# Reshaping a nanobody against a RelE/ParE family toxin

A glutamate on a helix of the target, a type II toxin-antitoxin system RelE/ParE family toxin from a Chloroflexota bacterium, lies where two loops of the starting nanobody meet. All structures here are computed, and each verdict on binding is a prediction from the modelled interface, not a measurement.

Target: MKPLIRFRVEARLDIQEAYDWYEERLQGIGDRFLAAVDQCIDRVAANPSGFPTVYADVRRALLQRFPYSVLYRVEGDFITVLGCFHGRRDPRTSEERR

Starting nanobody: QVQLQESGGGLVQPGGSLRLSCIASGRTSGITAFGWFRQVPGKERTFVSGIILRNGKAYYVNSVKGRFTISRDRAKNTVYLQMNSLKPEDTAVYYCAASNRREFREYWGQGTQVTVSS

The predicted pose of the binder on its target:
């Protein structure tokens, strides 16, 4: 059974900010970024415990071809996406910087 | 604990405007962002707009860019969504959300109905 995916507010803002940044560089790259996010989430959904924890019950999955990571937590039947960060940032120490 | 109360929904004709309000109360000092989401029956809640409180930067899903504006009144702990040039596709229940990113906590209102039809 595949888990349901939920996005926190700031995860959506992270993704939209990255999308807008890439579109300012070249039209169309933002769509490729969104596809990479979707593919990453598919990999997380297929194996929710298969990615390393970064603190407590928060796990990190790297995007392919983009220097971003999806941070998530498994909450019962749901995977909750907590953020999408450039590089290898710790969510406790880097939410104020990009 | 944070409580959110939306208001301002209603019935409007295509091309019309509405202004949604969301008043935050309780322990609001830890909130780092506000967002507006919307939900159509039988579908998942989707992102509409958000604002980061530290720098005031606003974000919008592509389908509402240029038509919707998010803003806030710091003195009243209130977030607004000005919705112009409304389309039938904008019909949904609109939810206000507040986020505490440091603690990974999120708070939701009960929603306000927006209906765009002739």
């Amino acid at each position: 059974m595949k888990p349901l995916i939920r996005f926190r507010v700031e995860a959506r803002l992270d993704i939209q900010e990255a999308y807008d940044w890439y579109e300012e560089r070249l039209q169309g790259i933002g769509d490729r970024f969104l596809a990479a996010v979707d593919q990453c989430i598919d990999r997380v959904a297929a194996n929710p415990s298969g990615f390393p924890t970064v603190y407590a019950d928060v796990r990190r999955a790297l995007l392919q071809r983009f220097p971003y990571s999806v941070l998530y937590r498994v909450e019962g039947d749901f995977i909750t996406v907590l953020g999408c960060f450039h590089g290898r940032r710790d969510p406790r120490t880097s939410e104020e910087r990009r | 604990q944070v409580q959110l109360q939306e208001s301002g929904g209603g019935l409007v004709q295509p091309g019309g405007s509405l202004r949604l309000s969301c008043i935050a109360s309780g322990r609001t000092s830890g909130i780092t962002a506000f967002g507006w989401f919307r939900q159509v029956p039988g579908k998942e809640r989707t992102f509409v707009s958000g604002i980061i409180l530290r720098n005031g930067k606003a974000y919008y899903v592509n389908s509402v860019k240029g038509r919707f504006t998010i803003s806030r009144d710091r003195a009243k702990n209130t977030v607004y969504l000005q919705m112009n040039s409304l389309k039938p596709e904008d019909t949904a229940v609109y939810y206000c959300a507040a986020s505490n990113r440091r603690e990974f906590r999120e708070y939701w209102g009960q929603g306000t109905q927006v209906t765009v039809s002739s």

Numbering is sequential along each chain, with no antibody scheme. The glutamate, Glu10, contacts the binder's Thr32 and Ala33 in CDR1 and Ser99 and Arg101 in CDR3. Binder framework residues follow the same helix: Phe37 and Phe47 cover the target's Val9, Arg12 and Leu13, while Tyr60, Asn62 and Lys65 meet its Gln16, Tyr19 and Asp20. Each round alters the baseline, the best design so far.

## Round 1: A33Y/F34Y

A33Y/F34Y, in CDR1, is predicted to diminish binding. The binder's Ala33 packs against target Glu10, while its Phe34 only grazes target Val9. The variant has no reliable pose; a ring may not fit where alanine's methyl group sits. The baseline stays.

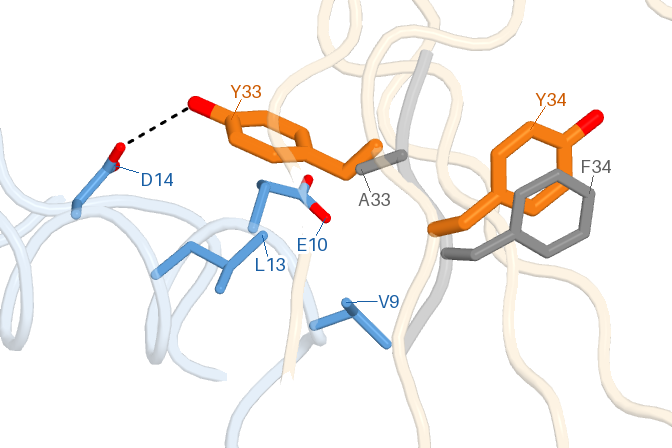
A33Y/F34Y beside target Val9, Glu10, Leu13 and Asp14, with old side chains gray, new ones orange and target residues blue. Only one of the repeated predictions is pictured each time, with dashes for its possible hydrogen bonds; the text follows the consensus of the predictions, so the two can differ.

## Round 2: F34Y/R102K

With F34Y/R102K, predicted binding is essentially unchanged. Binder Tyr34 still just brushes target Val9. In CDR3, Arg102 has no lasting contact, and lysine keeps its charge while scarcely reaching target Arg92. Both positions appear peripheral, and neither change is kept.

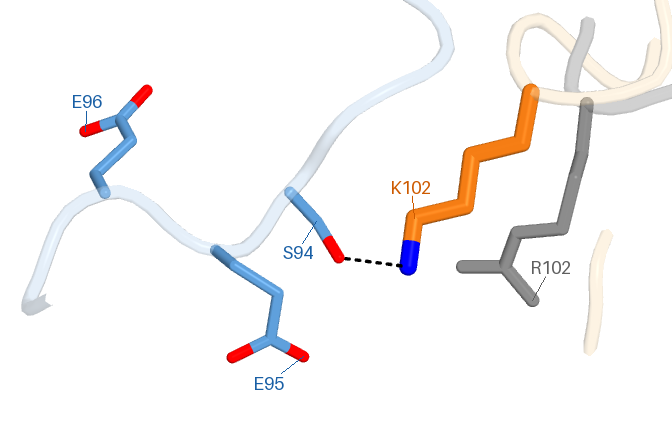
R102K with target Ser94, Glu95 and Glu96.

## Round 3: G35M/S99N

G35M/S99N has lower predicted affinity and is dropped. Binder Gly35, in CDR1, lies at the edge of target Val9, and Ser99 rests on target Glu10. Both replacements add bulk, so crowding is plausible, but no dependable pose emerges to confirm it.

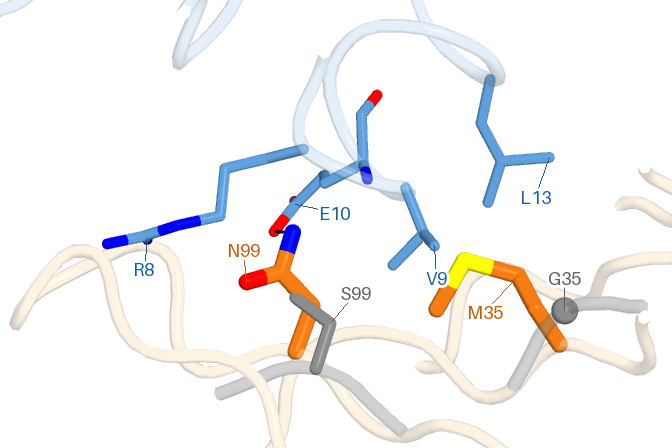
G35M/S99N with target Arg8, Val9, Glu10 and Leu13.

## Round 4: G50Q/F104L

Predicted binding is much weaker for G50Q/F104L, which is discarded. Binder Gly50, in CDR2, skims target Leu13, while Phe104, in CDR3, packs on target Tyr55, Leu82 and Pro91. Glutamine may lack room, or leucine may suit that patch poorly; the uncertain pose cannot distinguish them.

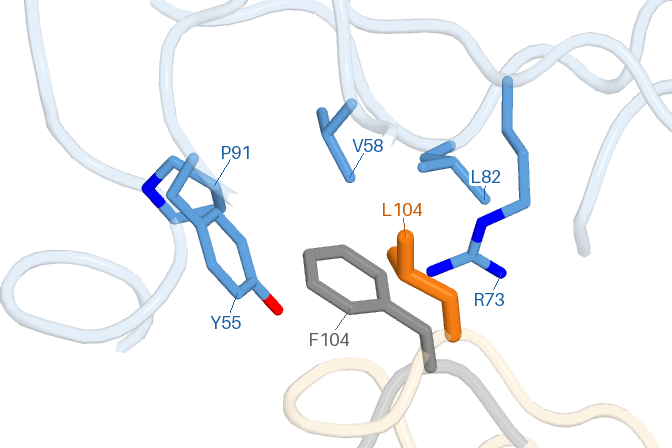
F104L laid onto the baseline pose, with target Tyr55, Val58, Arg73, Leu82 and Pro91.

## Round 5: Y59A/S99T

Y59A/S99T leaves predicted binding about level. In CDR2, Ala59 keeps tyrosine's packing on target Leu13 and Gln16 but loses Glu17, which forms a salt bridge with binder Lys57. Binder Thr99 adds packing on target Val9 and a hydrogen bond to Glu10, while some framework contacts lapse. Gains seem to offset losses, and the baseline stands.

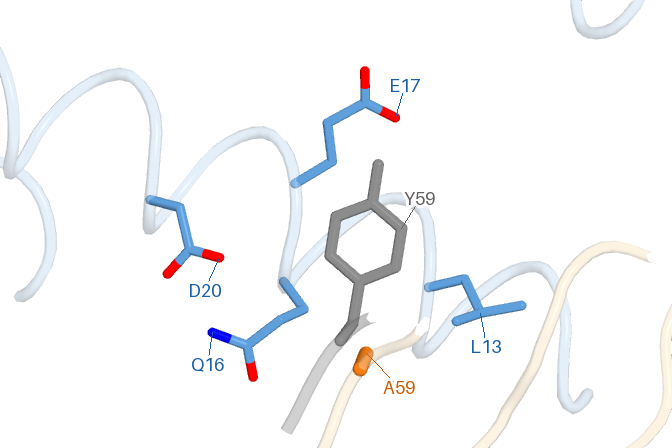
Y59A with target Leu13, Gln16, Glu17 and Asp20.

## Round 6: I52M/A97K

I52M/A97K is predicted to diminish binding and is set aside. Binder Ile52, in CDR2, and Ala97, in CDR3, lightly touch target Leu13 and Val9, respectively. A long, charged lysine may be awkward beside nonpolar valine, though the variant gives no trustworthy pose.

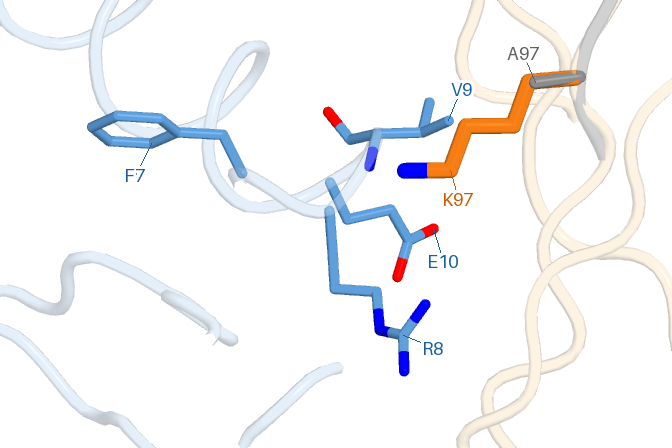
A97K laid onto the baseline pose, with target Phe7, Arg8, Val9 and Glu10.

## Round 7: F34Y/I51T

For F34Y/I51T, predicted affinity hardly moves. Binder Tyr34 now grazes target Leu13 instead of Val9, and Thr51, in CDR2, is as marginal to Leu13 as isoleucine. Binder Ser99 and Arg101 gain hydrogen bonds to target Glu10, while Asn62 loses its bond to target Tyr19. The baseline is retained.

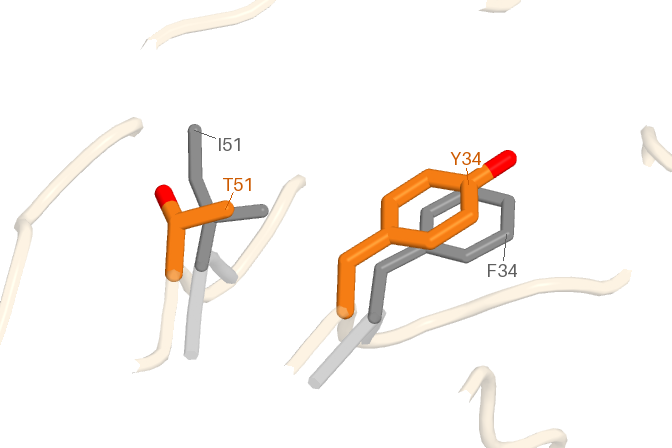
F34Y/I51T, with no target residue near enough to draw.

## Round 8: G35Y/R101A

G35Y/R101A sharply reduces predicted binding and is rejected. Binder Arg101 forms salt bridges with target Glu10 and Asp14 and packs on Phe85; alanine has neither the charge nor the reach. Tyrosine at the binder's position 35 could also crowd target Val9. No credible pose remains, and either change may be responsible.

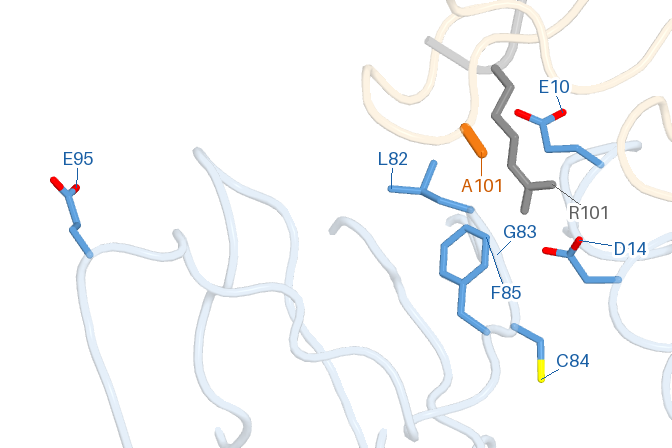
R101A with target Glu10, Asp14, Leu82, Gly83, Cys84, Phe85 and Glu95.

## Round 9: I52L/S99I

Predicted affinity is far lower with I52L/S99I, and the baseline holds. Leucine only reshapes a binder side chain at the fringe of target Leu13. Isoleucine, however, replaces Ser99's hydroxyl with hydrocarbon beside the target's charged Glu10. That mismatch is a possible cause, but the pose is unresolved.

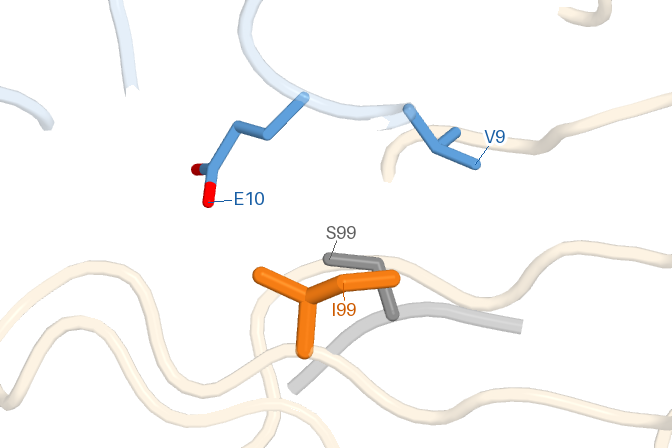
S99I with target Val9 and Glu10.

## Round 10: I52Y/S99D

I52Y/S99D is predicted to boost binding greatly and becomes the baseline. Where isoleucine merely brushed target Leu13, binder Tyr52 packs on Glu10, Leu13 and Glu17 and hydrogen bonds to Glu17 and to Asp14's side chain and backbone. A ring tipped with a hydroxyl suits a leucine flanked by acids.

Binder Asp99 gains a salt bridge with target Arg8, although it still rests on the similarly charged Glu10. Both changes add contacts, so neither earns sole credit.

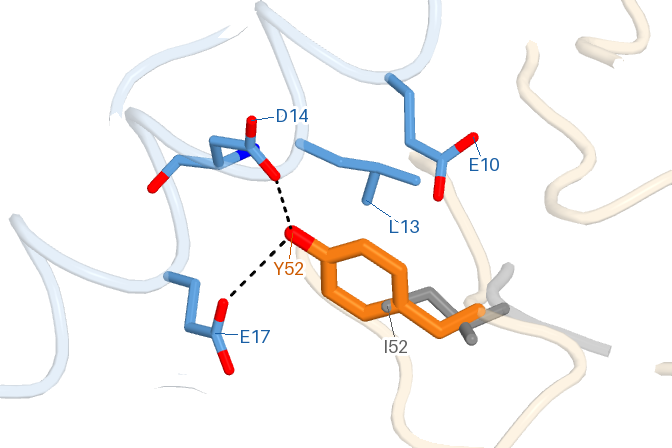
I52Y with target Glu10, Leu13, Asp14 and Glu17.

## Round 11: R54K/E106Y

R54K/E106Y makes predicted binding much weaker and is not kept. Binder Arg54, in CDR2, scarcely meets target Glu17. Glu106, in CDR3, packs on target Arg8 and Val9 and pairs with Arg8's charge. Tyrosine cannot form that salt bridge, making it the likelier cause, though no reliable pose is found.

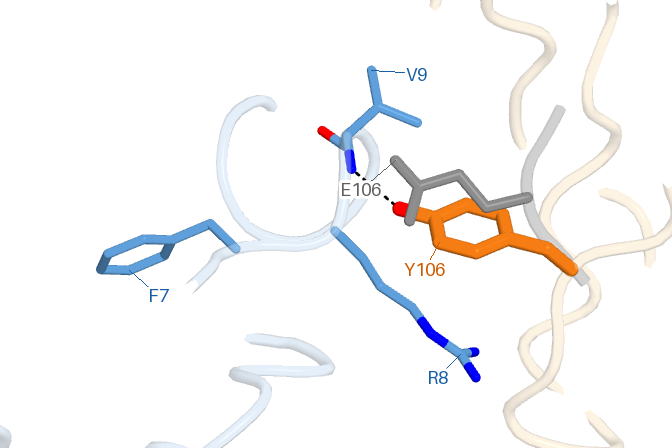
E106Y with target Phe7, Arg8 and Val9.

## Round 12: A33R/D99S

With A33R/D99S, predicted binding is greatly reduced, so the baseline stays. Restoring the binder's Ser99 removes the charge facing target Arg8. Arginine at 33 might complement target Glu10, but it is far larger than the alanine packed there. The pose is uncertain, leaving both explanations open.

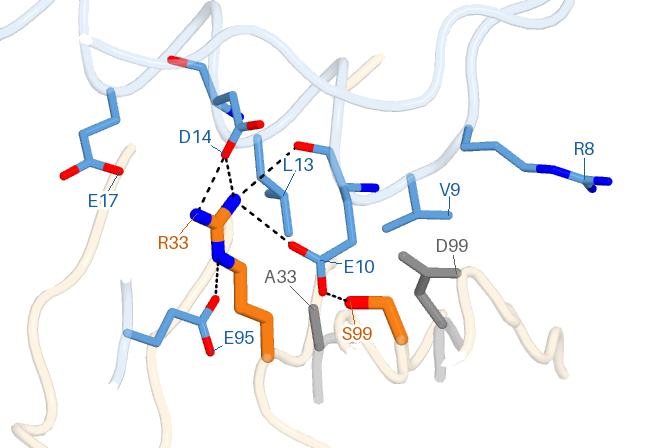
A33R/D99S with target Arg8, Val9, Glu10, Leu13, Asp14, Glu17 and Glu95.

## Round 13: F34M/Y52I

F34M/Y52I lowers predicted affinity and is dropped. Binder Met34 remains marginal to target Val9. Ile52 packs on target Leu13 but loses tyrosine's hydrogen bonds to Asp14 and Glu17, suggesting that nonpolar contact alone is a poor substitute.

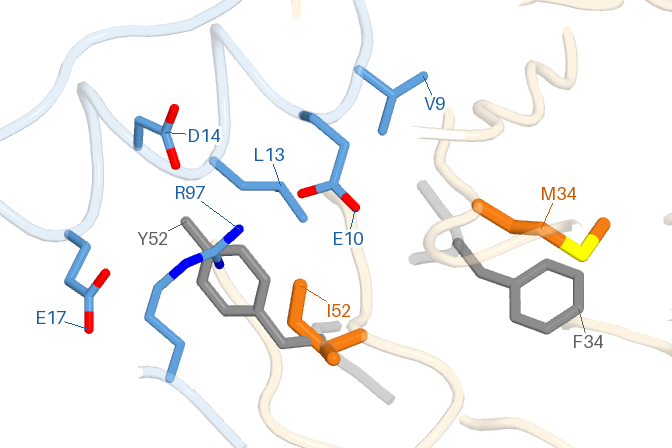
F34M/Y52I with target Val9, Glu10, Leu13, Asp14, Glu17 and Arg97.

## Round 14: T32E/G50V

Predicted binding is far weaker for T32E/G50V, which is discarded. Binder Thr32 hydrogen bonds to target Glu10, where another glutamate would bring repulsion. Valine at 50 also adds branching near target Leu13. With no dependable pose, neither effect is established.

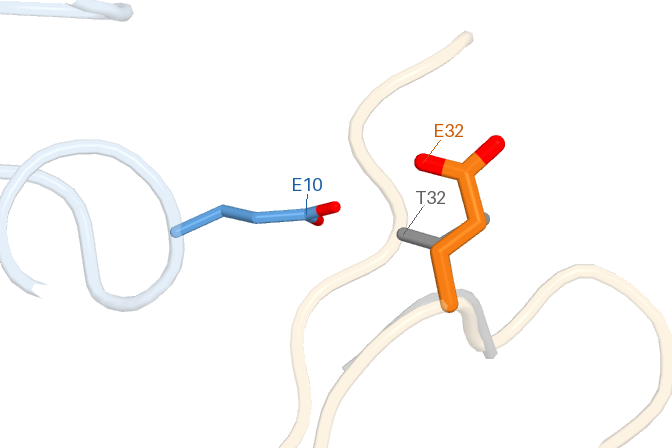
T32E laid onto the baseline pose, with target Glu10.

## Round 15: A97L/F104Y

A97L/F104Y is predicted to diminish binding severely and is rejected. Binder Leu97 packs on target Val9, as alanine does. Tyr104 loses phenylalanine's contact with target Tyr55, keeps Leu82, adds Val58, Arg73, Pro91 and Arg92, and makes a backbone hydrogen bond to Arg8. Binder Asn62 and Glu106 lose some packing, but the contacts do not explain so large a drop.

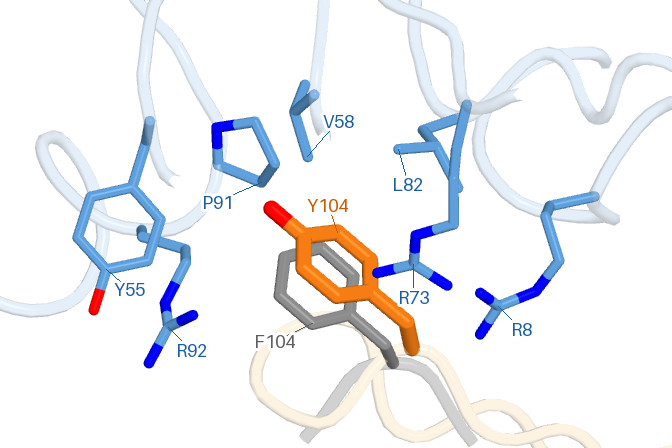
F104Y with target Arg8, Tyr55, Val58, Arg73, Leu82, Pro91 and Arg92.

## Round 16: Y52S/N100S

Predicted binding is reduced by Y52S/N100S, and the baseline remains. In CDR3, position 100 only grazes target Arg8 with either side chain. Binder Ser52 keeps a hydroxyl but loses the bonds to target Asp14 and Glu17 and hardly reaches Leu13. With round 13, this suggests that tyrosine's reach and polarity matter together.

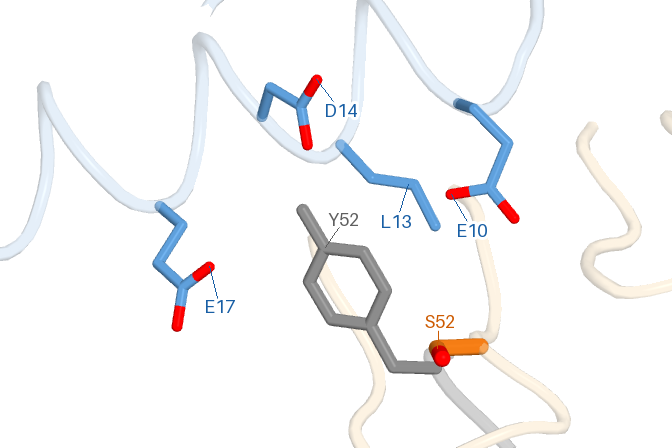
Y52S with target Glu10, Leu13, Asp14 and Glu17.

## Round 17: F104G/R105L

With F104G/R105L, both in CDR3, predicted binding is improved, and the pair joins the baseline. Binder Gly104 gives up packing on target Tyr55 and Leu82, and Leu105 loses a backbone hydrogen bond to target Arg8. Elsewhere, binder Asp99 gains packing on target Arg8 and Val9, while Arg101 loses target Asp14 and meets Arg97.

The contacts offer no clear explanation. Glycine may let the loop resettle, or removing a positive charge near target Arg8 may help.

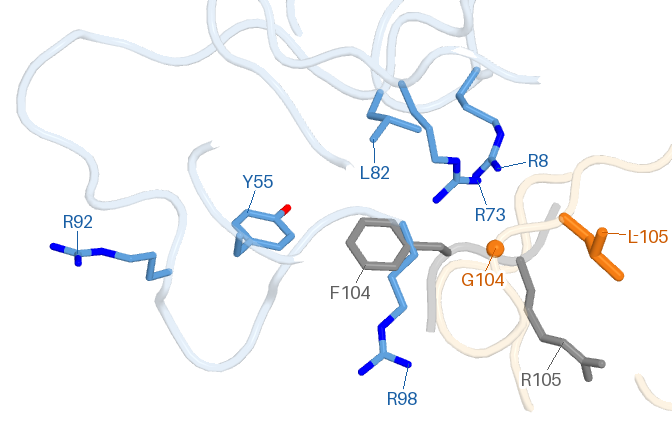
F104G/R105L with target Arg8, Tyr55, Arg73, Leu82, Arg92 and Arg98.

## Round 18: F34I/R102V

After F34I/R102V, predicted binding is about the same, and neither change is adopted. Binder Ile34 still skims target Val9, while Val102 turns a faint contact with target Arg98 into a backbone hydrogen bond. Binder Arg54 gains a salt bridge with target Glu95, but Asp99 loses its own with target Arg8, perhaps an even trade.

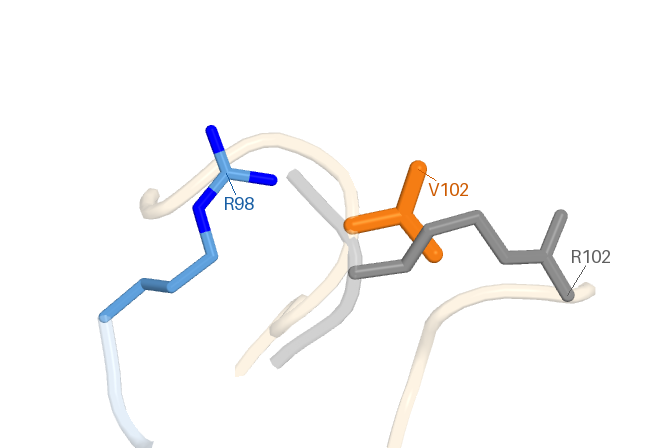
R102V with target Arg98.

## The final design

The best design, from round 17, carries I52Y/S99D/F104G/R105L. Its modelled interface is confident, and its predicted binding is much stronger than the starting nanobody's.

Final nanobody: QVQLQESGGGLVQPGGSLRLSCIASGRTSGITAFGWFRQVPGKERTFVSGIYLRNGKAYYVNSVKGRFTISRDRAKNTVYLQMNSLKPEDTAVYYCAADNRREGLEYWGQGTQVTVSS

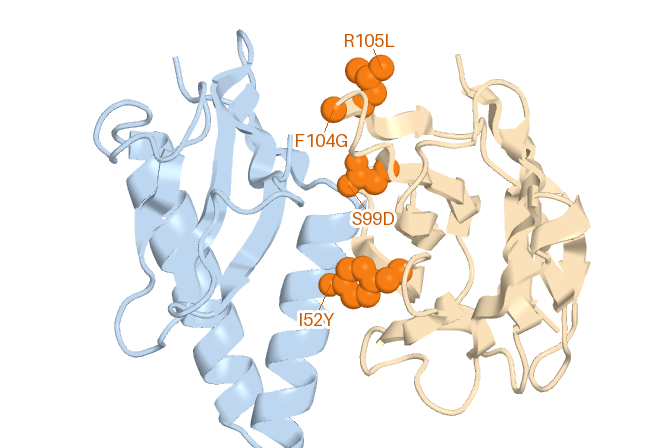
The final complex, with target pale blue, binder pale orange and changed side chains as orange spheres.

## What this target wants

The predictions favor a binder that covers the helix's Val9 and Leu13 while meeting the charges around them. The binder's aromatic Phe37, Phe47 and Tyr59 supply packing, and Tyr52 adds a ring on target Leu13 with hydrogen bonding to Asp14. Binder Tyr60, Asn62 and Lys65 provide polar partners for target Gln16, Tyr19 and Asp20.

Around target Glu10, the favored binder has a hydroxyl at 32, a small residue at 33 and arginine at 101, which also pairs with target Glu95. Acidic Asp99 and Glu106 face target Arg8 and Val9. Glycine at 104 with leucine at 105 is preferred to the original pair, while binder positions 34, 51 and 102 appear tolerant.

Because every change came with a partner, the cautions are inferences. The predictions argue against enlarging binder positions 33, 35, 50 or 97, placing an acid at 32, removing the charge at 101 or 106, or giving up Tyr52. A broader set of contacts does not by itself mean higher predicted affinity.